# Designing a minibinder against β-hydroxyacyl-ACP dehydratase

The target is a β-hydroxyacyl-ACP dehydratase, an enzyme of bacterial fatty acid synthesis, from an unclassified member of the Bdellovibrionales.

Target sequence, possibly a single domain: MLWYLLDRITECDPGKTITATKCFTRSEEIFQHHFINYPIVPGVLQIEMIAQAGGKCIKIYNENLAPALASVKNAKFYHSIFPGDKCEIKAEITQLTSQYARCSGIITVDGEKKSSAEILYSFLDPKITAKLVQDEIVKEWKEKQGI

Starting binder, 65 residues: GVLYEMDIDVYYYRDEDDGKYYVQIFVRVTDANGNYKDVSIKYSAEEGTSMAYLFYKIHLKLLEN

Predicted starting complex, target first:
């Protein structure tokens, strides 16, 4: 099953900061089991949204790195996200070494903070990630920037 | 306030017995009172799945009682 948890990148300073957006709709499969009359975006998917934003920021900086989520400490959830919400995901790369990276990210809707997380990435061996899926969201952003 | 918190650990490894690559994910959810629930999933990376799908499966396990 292929899910886009980010719709587009709106700003990026490669390897430092990124802003992305995701709009959720009522028809998305994630809402069919959670909950019939009270659909909310699962917290683990919010963490993955932040992790994907930070990972793309690193990937734009150095396409030879393969960031993979290794741990999340103390992710906090303040308010629910509902169908119809436009999420803004902001992430900052706080450490970037040859072996690991860290980012700190938040999700807001209409300026209200919904969740935050600090992500630790490890860089996977290319043999583990050898079958690359083309990242259309990064490709579209680069084209708009003339890169 | 914070409604709840999460901690996640992810392990990527090759099983020496079958030579296949696996992803193992551990999640702890802690509510505002400090009560927690732990779930884990182990999945073969050979099946071509995504982290988003694996996290959704974890979410479904968190809903089970």
């Amino acid at each position: 099953m292929l899910w886009y948890l980010l719709d587009r990148i709106t700003e990026c300073d490669p390897g430092k900061t990124i802003t992305a957006t995701k709009c959720f709709t009522r028809s998305e499969e994630i809402f069919q089991h959670h909950f019939i009359n009270y659909p909310i975006v699962p917290g683990v998917l919010q963490i993955e949204m932040i992790a994907q934003a930070g990972g793309k920021c690193i990937k734009i900086y150095n396409e030879n790195l393969a960031p993979a989520l290794a741990s999340v400490k103390n992710a906090k959830f303040y308010h629910s996200i509902f169908p119809g919400d436009k999420c803004e995901i902001k992430a900052e790369i706080t450490q970037l070494t040859s072996q690991y990276a860290r980012c700190s990210g938040i999700i807001t809707v209409d300026g209200e903070k919904k969740s935050s997380a600090e992500i630790l990435y490890s860089f996977l061996d290319p043999k583990i990630t050898a079958k690359l899926v083309q990242d259309e969201i990064v490709k579209e952003w680069k084209e708009k920037q003339g890169i | 306030g914070v409604l709840y918190e999460m901690d996640i650990d992810v392990y990527y490894y090759r099983d020496e017995d079958d030579g296949k690559y696996y992803v193992q994910i551990f999640v702890r959810v802690t509510d505002a009172n400090g009560n927690y629930k732990d779930v884990s999933i182990k999945y073969s990376a050979e099946e071509g799945t995504s982290m988003a799908y694996l996290f959704y499966k974890i979410h479904l396990k968190l809903l089970e009682n």

The site combines an exposed strand edge, running from target Ala68 to Phe77, with a neighboring helix that presents target Val44, Ile47 and Glu48. The binder's first strand pairs with that edge through backbone hydrogen bonds. Its helix lies against the target helix, nearby loops and the target's N-terminus.

All structures and binding effects here are computed, so treat them as plausible guesses rather than measurements. Each candidate is built on the best design so far, the parent sequence, and replaces it only if predicted to be better.

## Tyr4Met and Ser50Arg

Binder Tyr4 pairs with the backbone of target Phe77, while Ser50 grazes target Met1. Honestly, this candidate looks like a wash in the prediction. Met4 keeps the pairing, and Arg50 reaches target Trp3. Backbone hydrogen bonds need no particular side chain, which may explain the tolerance at position 4.

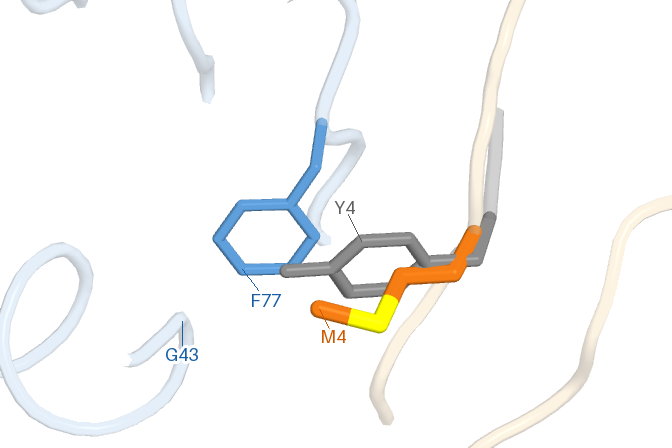
Tyr4Met, with the old side chain in gray, the new one in orange, and target Gly43 and Phe77 in blue. These views use one predicted model apiece and draw its polar contacts as dashes; only those that persist from model to model count as bonds in the text.

## Glu5Arg and Asp7Thr

Binder Glu5 forms a salt bridge with target Lys76, and Asp7 hydrogen-bonds to the backbone of target Asn74. Compared with the parent sequence, these changes produce equivalent predicted binding. Arg5 puts a like charge beside that lysine, and Thr7 rests against target Lys73. The original polar contacts probably contribute little, perhaps because water competes for them.

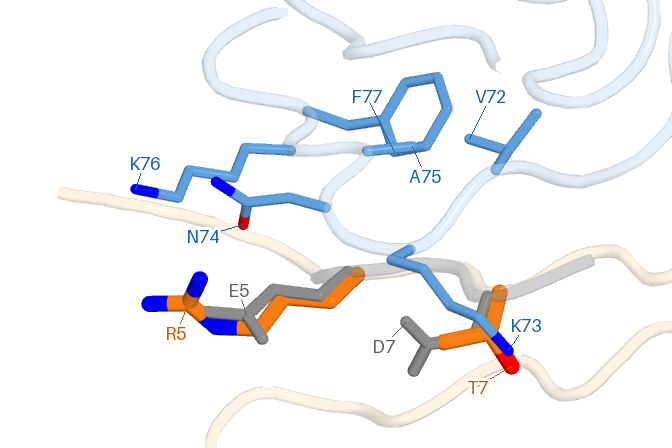
Glu5Arg and Asp7Thr beside target Lys73, Asn74 and Lys76.

## Asp9Ser and Leu60Met

Binder Asp9 pairs its charge with target Lys73, and Leu60, in the helix, touches target His33. Per the model, binding moves neither up nor down. Ser9 only brushes target Ala70 and Ser71, while Met60 keeps the histidine contact. This salt bridge also seems dispensable.

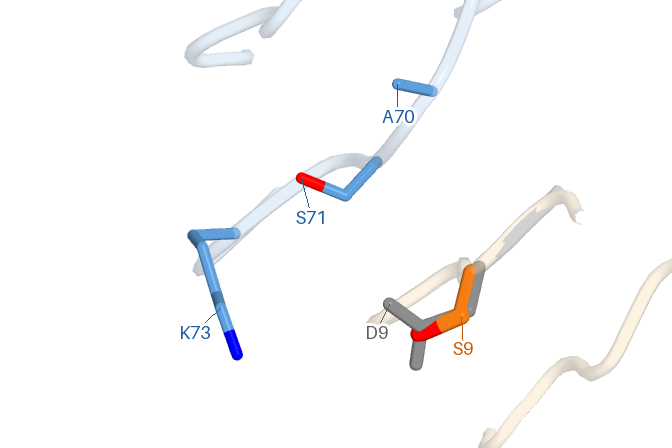
Asp9Ser with target Ala70, Ser71 and Lys73.

## Val10Leu and Tyr53Arg

Binder Val10 sits against target Leu69 and Ala70, and Tyr53 against target Met1. The binder with both changes is a predicted hit comparable to the parent sequence. Leu10 preserves the valine's contacts. Arg53 hydrogen-bonds to target Met1, touches Trp3 and forms a salt bridge with Glu29, but losses along the binder's first strand may offset these gains.

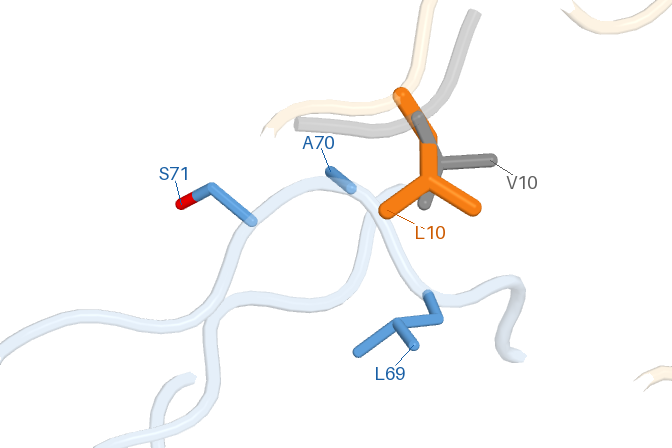
Val10Leu near target Leu69, Ala70 and Ser71.

## Met6Ile and Phe55Leu

Binder Met6 reaches from the strand into a nonpolar patch of target Gly43, Val44, Ile47 and Phe77. In the binder's helix, Phe55 covers target Val44, Glu48 and Leu69. Applied together, these changes are predicted to benefit binding, and both are carried forward.

Ile6 keeps the methionine's contacts. Leu55 gives up target Leu69, which binder Met51 takes over, and binder Tyr56 gains a hydrogen bond to the backbone of target Glu29. Branched isoleucine favors strands and may steady this one, but neither change can be credited alone.

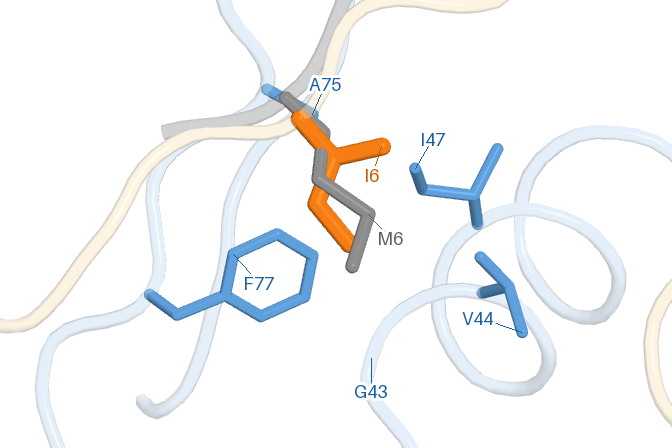
Met6Ile among target Gly43, Val44, Ile47 and Phe77.

## Ile6Met and Ala52Ser

Binder Ile6 occupies the nonpolar patch, and Ala52 touches target Trp3 and Leu5. This candidate looks like a wash in the model. Met6 loses target Gly43 and Phe77, while Ser52 hydrogen-bonds to target Glu48 and Gln52. Either serine compensates, or isoleucine alone was not decisive in the earlier gain.

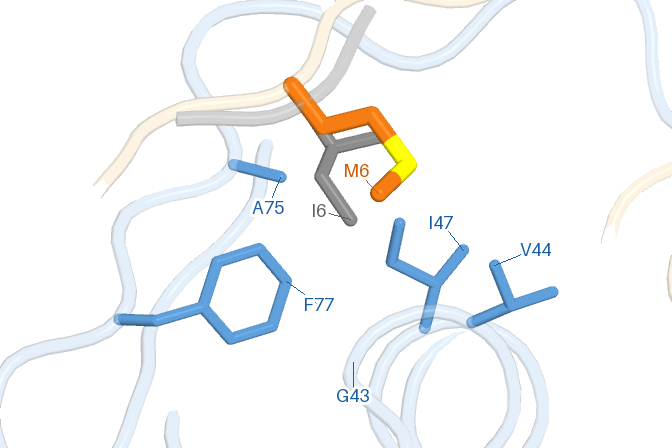
Ile6Met with target Gly43, Val44, Ile47 and Phe77.

## Ile6Phe and His59Leu

Binder Ile6 again starts in its patch, while His59 hydrogen-bonds to target His34 and touches Pro42. Compared with the parent sequence, these changes produce far looser predicted binding. Phe6 loses target Gly43 and the backbone bond to target Asn74, and Leu59 keeps its packing without the hydrogen bond. A bulky ring may distort the strand pairing, although the leucine could share the blame.

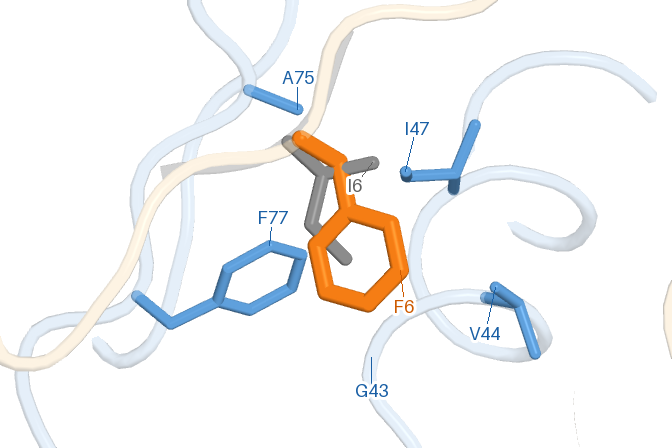
Ile6Phe beside target Gly43, Val44, Ile47 and Phe77.

## Glu46Phe and Leu55Pro

Binder Glu46, in a loop, forms a salt bridge with target Lys131, and Leu55 lies on target Val44 and Glu48. Per the model, binding moves sharply downward. Phe46 trades the salt bridge for contact with target Ile128, and Pro55 loses the valine. Proline lacks the amide hydrogen a helix needs, making it the likelier cause, though its effect is not isolated.

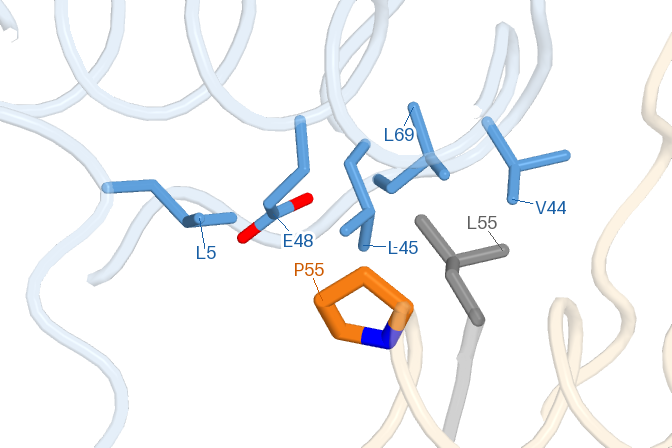
Leu55Pro near target Val44, Glu48 and Leu69.

## Ala45His and His59Phe

Binder Ala45 skims target Lys131, and His59 hydrogen-bonds to target His34. The resulting binder is predicted to be a comparable hit. His45 just reaches target Ile128, and Phe59 stays against target His34 and Pro42. The hydrogen bond from position 59 therefore appears optional, at least when a ring remains.

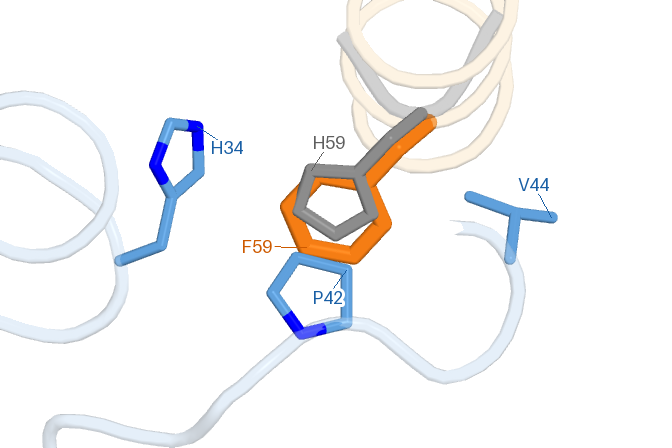
His59Phe with target His34, Pro42 and Val44.

## Val27Ala and Glu46Asp

Binder Val27, on the second strand, lightly touches target Val44, while Glu46 pairs with target Lys131. Applied to this binder, the changes are predicted to be neutral. Ala27 has no lasting target contact, and the shorter Asp46 loses the salt bridge. That tolerance strengthens the suspicion that proline caused the earlier drop.

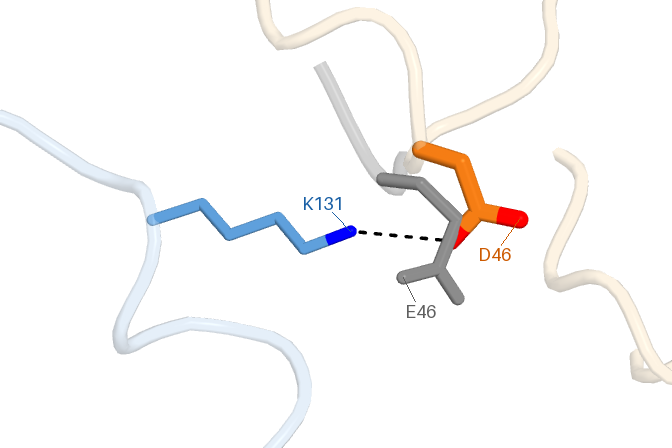
Glu46Asp beside target Lys131.

## Val10Gly and Tyr56Arg

Binder Val10 rests on target Leu69 and Ala70, and Tyr56 nestles among target Trp3, Ile30 and Leu45. Honestly, the modelled candidate looks like a large step backward. Gly10 retains only its backbone bond. Arg56 leaves the hydrophobic cluster for target Leu2 and a salt bridge with target Glu29. Both changes remove nonpolar packing, and glycine may also loosen the strand, so either could be responsible.

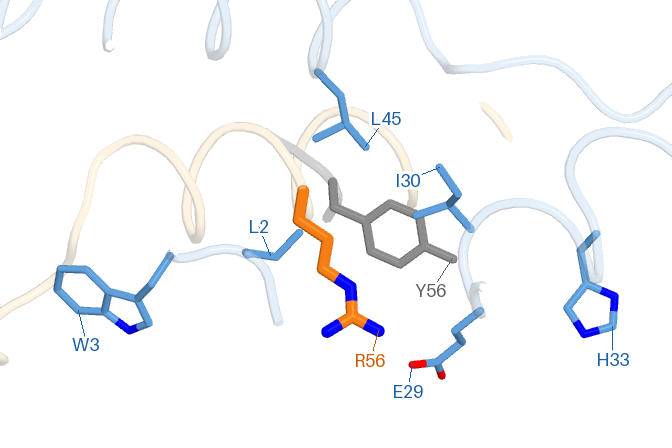
Tyr56Arg among target Leu2, Trp3, Glu29, Ile30 and Leu45.

## Tyr21Asp and Ala45Ile

Binder Tyr21, on the second strand, touches target Ile128, and Ala45 scarcely reaches target Lys131. Compared with the parent sequence, these changes produce tighter predicted binding, and both are carried forward.

Asp21 keeps target Ile128 and adds a salt bridge to Lys131, while Ile45 lies against both. Nearby, binder Gly48 and Thr49 gain backbone hydrogen bonds with target Lys131 and Val133. Together, the new charge and larger nonpolar side chain probably hold the target's C-terminal segment against the binder's loop, extending the interface.

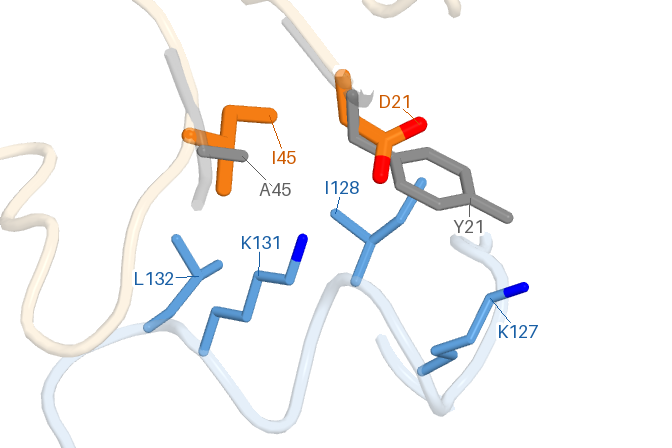
Tyr21Asp and Ala45Ile with target Lys127, Ile128, Lys131 and Leu132.

## Asp7Trp and Tyr12His

Binder Asp7 bonds to the backbone of target Asn74. Tyr12 lies against target Ala68 and Leu124 and hydrogen-bonds to the backbone of target Leu69. Per the model, binding falls far below that of the parent sequence. Trp7 touches target Lys73, but His12 has no stable partner, and binder Asp21 and Ile45 lose target Ile128. The tyrosine may brace this end of the interface, though a cost from tryptophan cannot be excluded.

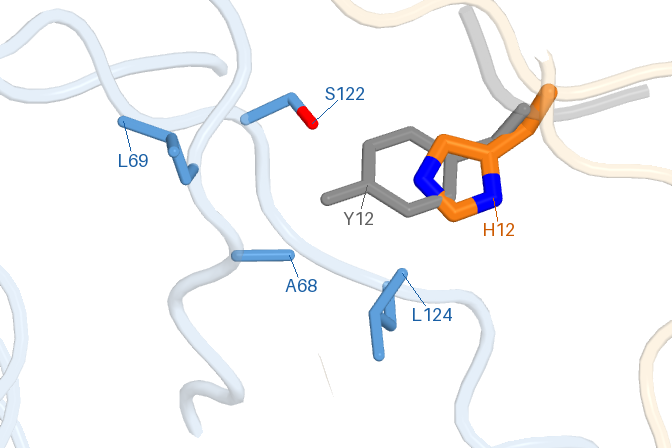
Tyr12His near target Ala68, Leu69 and Leu124.

## Glu5Lys and Glu47Pro

Binder Glu5 pairs with target Lys76, and Glu47 brushes target Ala130 and Lys131. With both changes, the binder is a comparable predicted hit. Lys5 still touches target Lys76 despite the reversed charge, and Pro47 remains peripheral. Proline is probably easier to accommodate in this loop than in the helix.

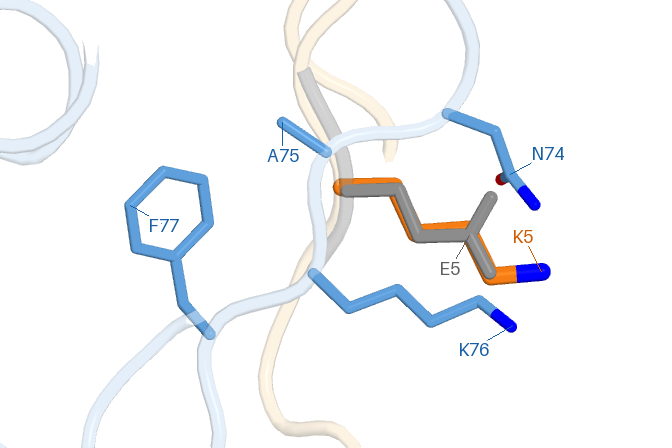
Glu5Lys beside target Asn74 and Lys76.

## Glu5Phe and Leu55Met

Binder Glu5 again starts with its salt bridge, and Leu55 with contacts to target Val44 and Glu48. These changes are predicted to be neutral for binding. Phe5 lies along target Asn74 and Lys76, and Met55 keeps the leucine's partners. Flexible, nonpolar methionine seems to cover the same surface adequately.

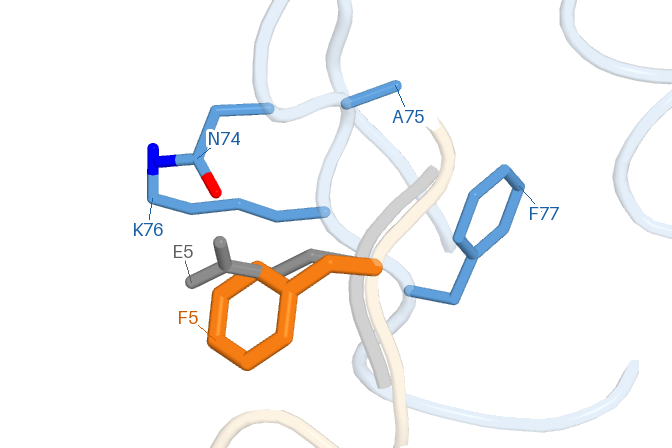
Glu5Phe with target Asn74 and Lys76.

## Tyr12Asn and Tyr53Phe

Binder Tyr12 engages target Ala68, Leu69 and Leu124, while Tyr53 now touches target Trp3. In the prediction, this candidate looks like a step backward. Asn12 disengages, Phe53 shifts to target Met1, and binder Asp21 and Ile45 again lose target Ile128. Seeing the same pattern with histidine and asparagine suggests that tyrosine's reach supports the neighboring contacts.

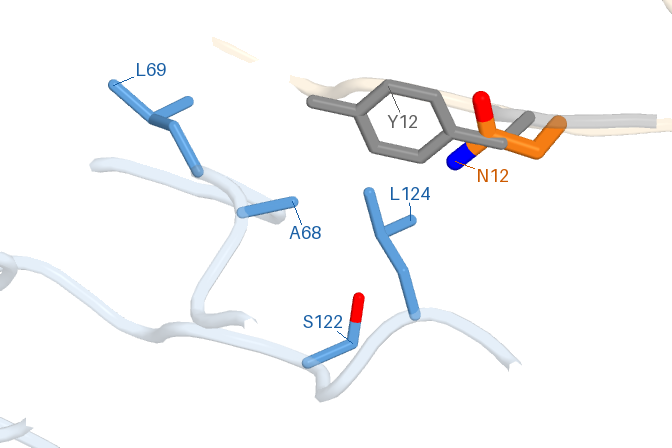
Tyr12Asn beside target Ala68, Leu69 and Leu124.

## Glu47Asp and Leu55Tyr

Binder Glu47 grazes target Ala130 and Lys131, and Leu55 meets target Val44 and Glu48. Relative to the parent sequence, these changes produce equivalent computed binding. Asp47 stays marginal, and Tyr55 retains the leucine's contacts. Position 55 apparently has room for a ring, so smaller size alone is unlikely to explain the gain that accompanied Phe55Leu.

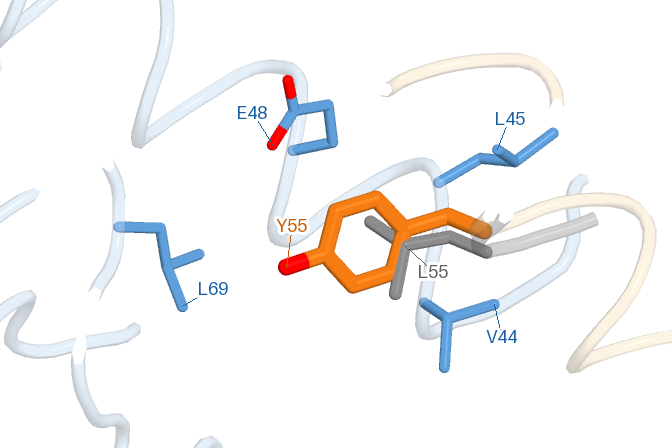
Leu55Tyr among target Val44, Leu45, Glu48 and Leu69.

## Asp9Tyr and Arg14Ser

Binder Asp9 hydrogen-bonds to target Ser71 and pairs with Lys73, whereas Arg14 has no persistent target contact. Per the model, binding stays level. Tyr9 leans on target Ser71, and Ser14 remains outside the interface. Once more, position 9 seems not to need its charge.

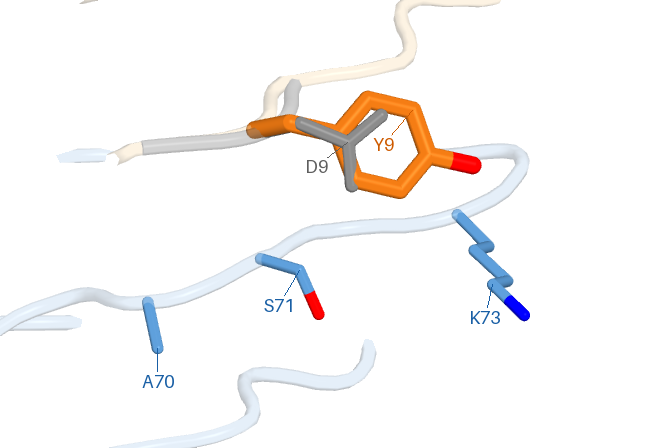
Asp9Tyr near target Ala70, Ser71 and Lys73.

## Glu5Asn and Tyr56Asp

Binder Glu5 pairs with target Lys76. Tyr56 contacts target Trp3, Ile30 and Leu45 and hydrogen-bonds to that isoleucine's backbone. The binder with both changes is a weaker predicted hit than the parent sequence. Asn5 shifts to target Asn74, and Asp56 keeps only target Trp3. Since position 5 has tolerated varied replacements, the likelier cause is exchanging a ring for a short, charged group at position 56.

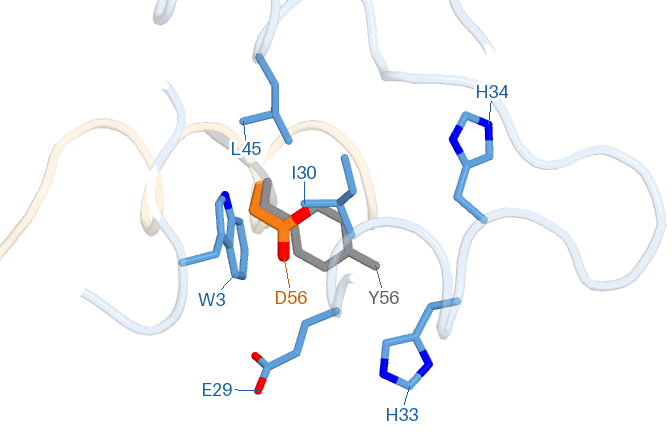
Tyr56Asp with target Trp3, Ile30 and Leu45.

## The final design: Met6Ile, Tyr21Asp, Ala45Ile and Phe55Leu

The best design carries these four changes. It is predicted to bind far better than the starting binder, and its interface is modelled with confidence.

Final sequence: GVLYEIDIDVYYYRDEDDGKDYVQIFVRVTDANGNYKDVSIKYSIEEGTSMAYLLYKIHLKLLEN

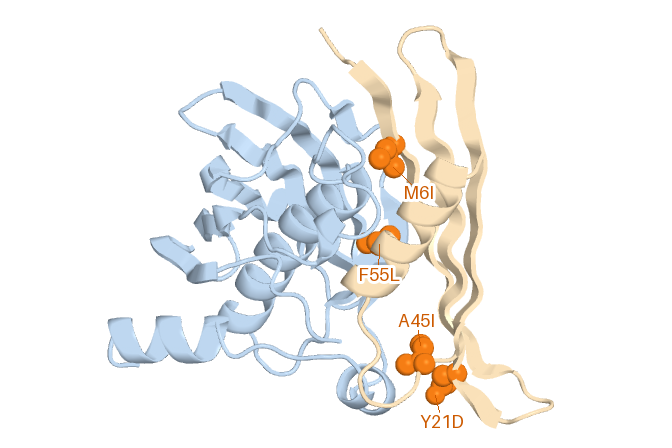
The whole final complex, with the target in pale blue, the binder in pale orange, and side chains that differ from the start as orange spheres.

## What this target wants from a binder

The predictions favor a strand that pairs with the target's exposed edge and adds nonpolar packing. In the best design, binder Ile6 covers the patch around target Ile47, Val10 meets target Leu69, and Tyr12 reaches target Ala68 and Leu124. Methionine at 6 and leucine at 10 are also tolerated.

On the binder's helix, they favor tyrosine at 56, against target Trp3, Ile30 and Leu45, and a sizable, largely nonpolar residue at 55, where leucine, methionine and tyrosine fare alike. An acid at binder position 21 together with a branched hydrophobic residue at 45 engages target Ile128 and Lys131. By contrast, the salt bridges from binder positions 5, 9 and 46 appear optional.

Because changes came in pairs, the warnings are inferences. The predictions argue against proline at binder position 55, glycine at 10, phenylalanine at 6 combined with leucine at 59, smaller polar residues at 12, and either charge at 56.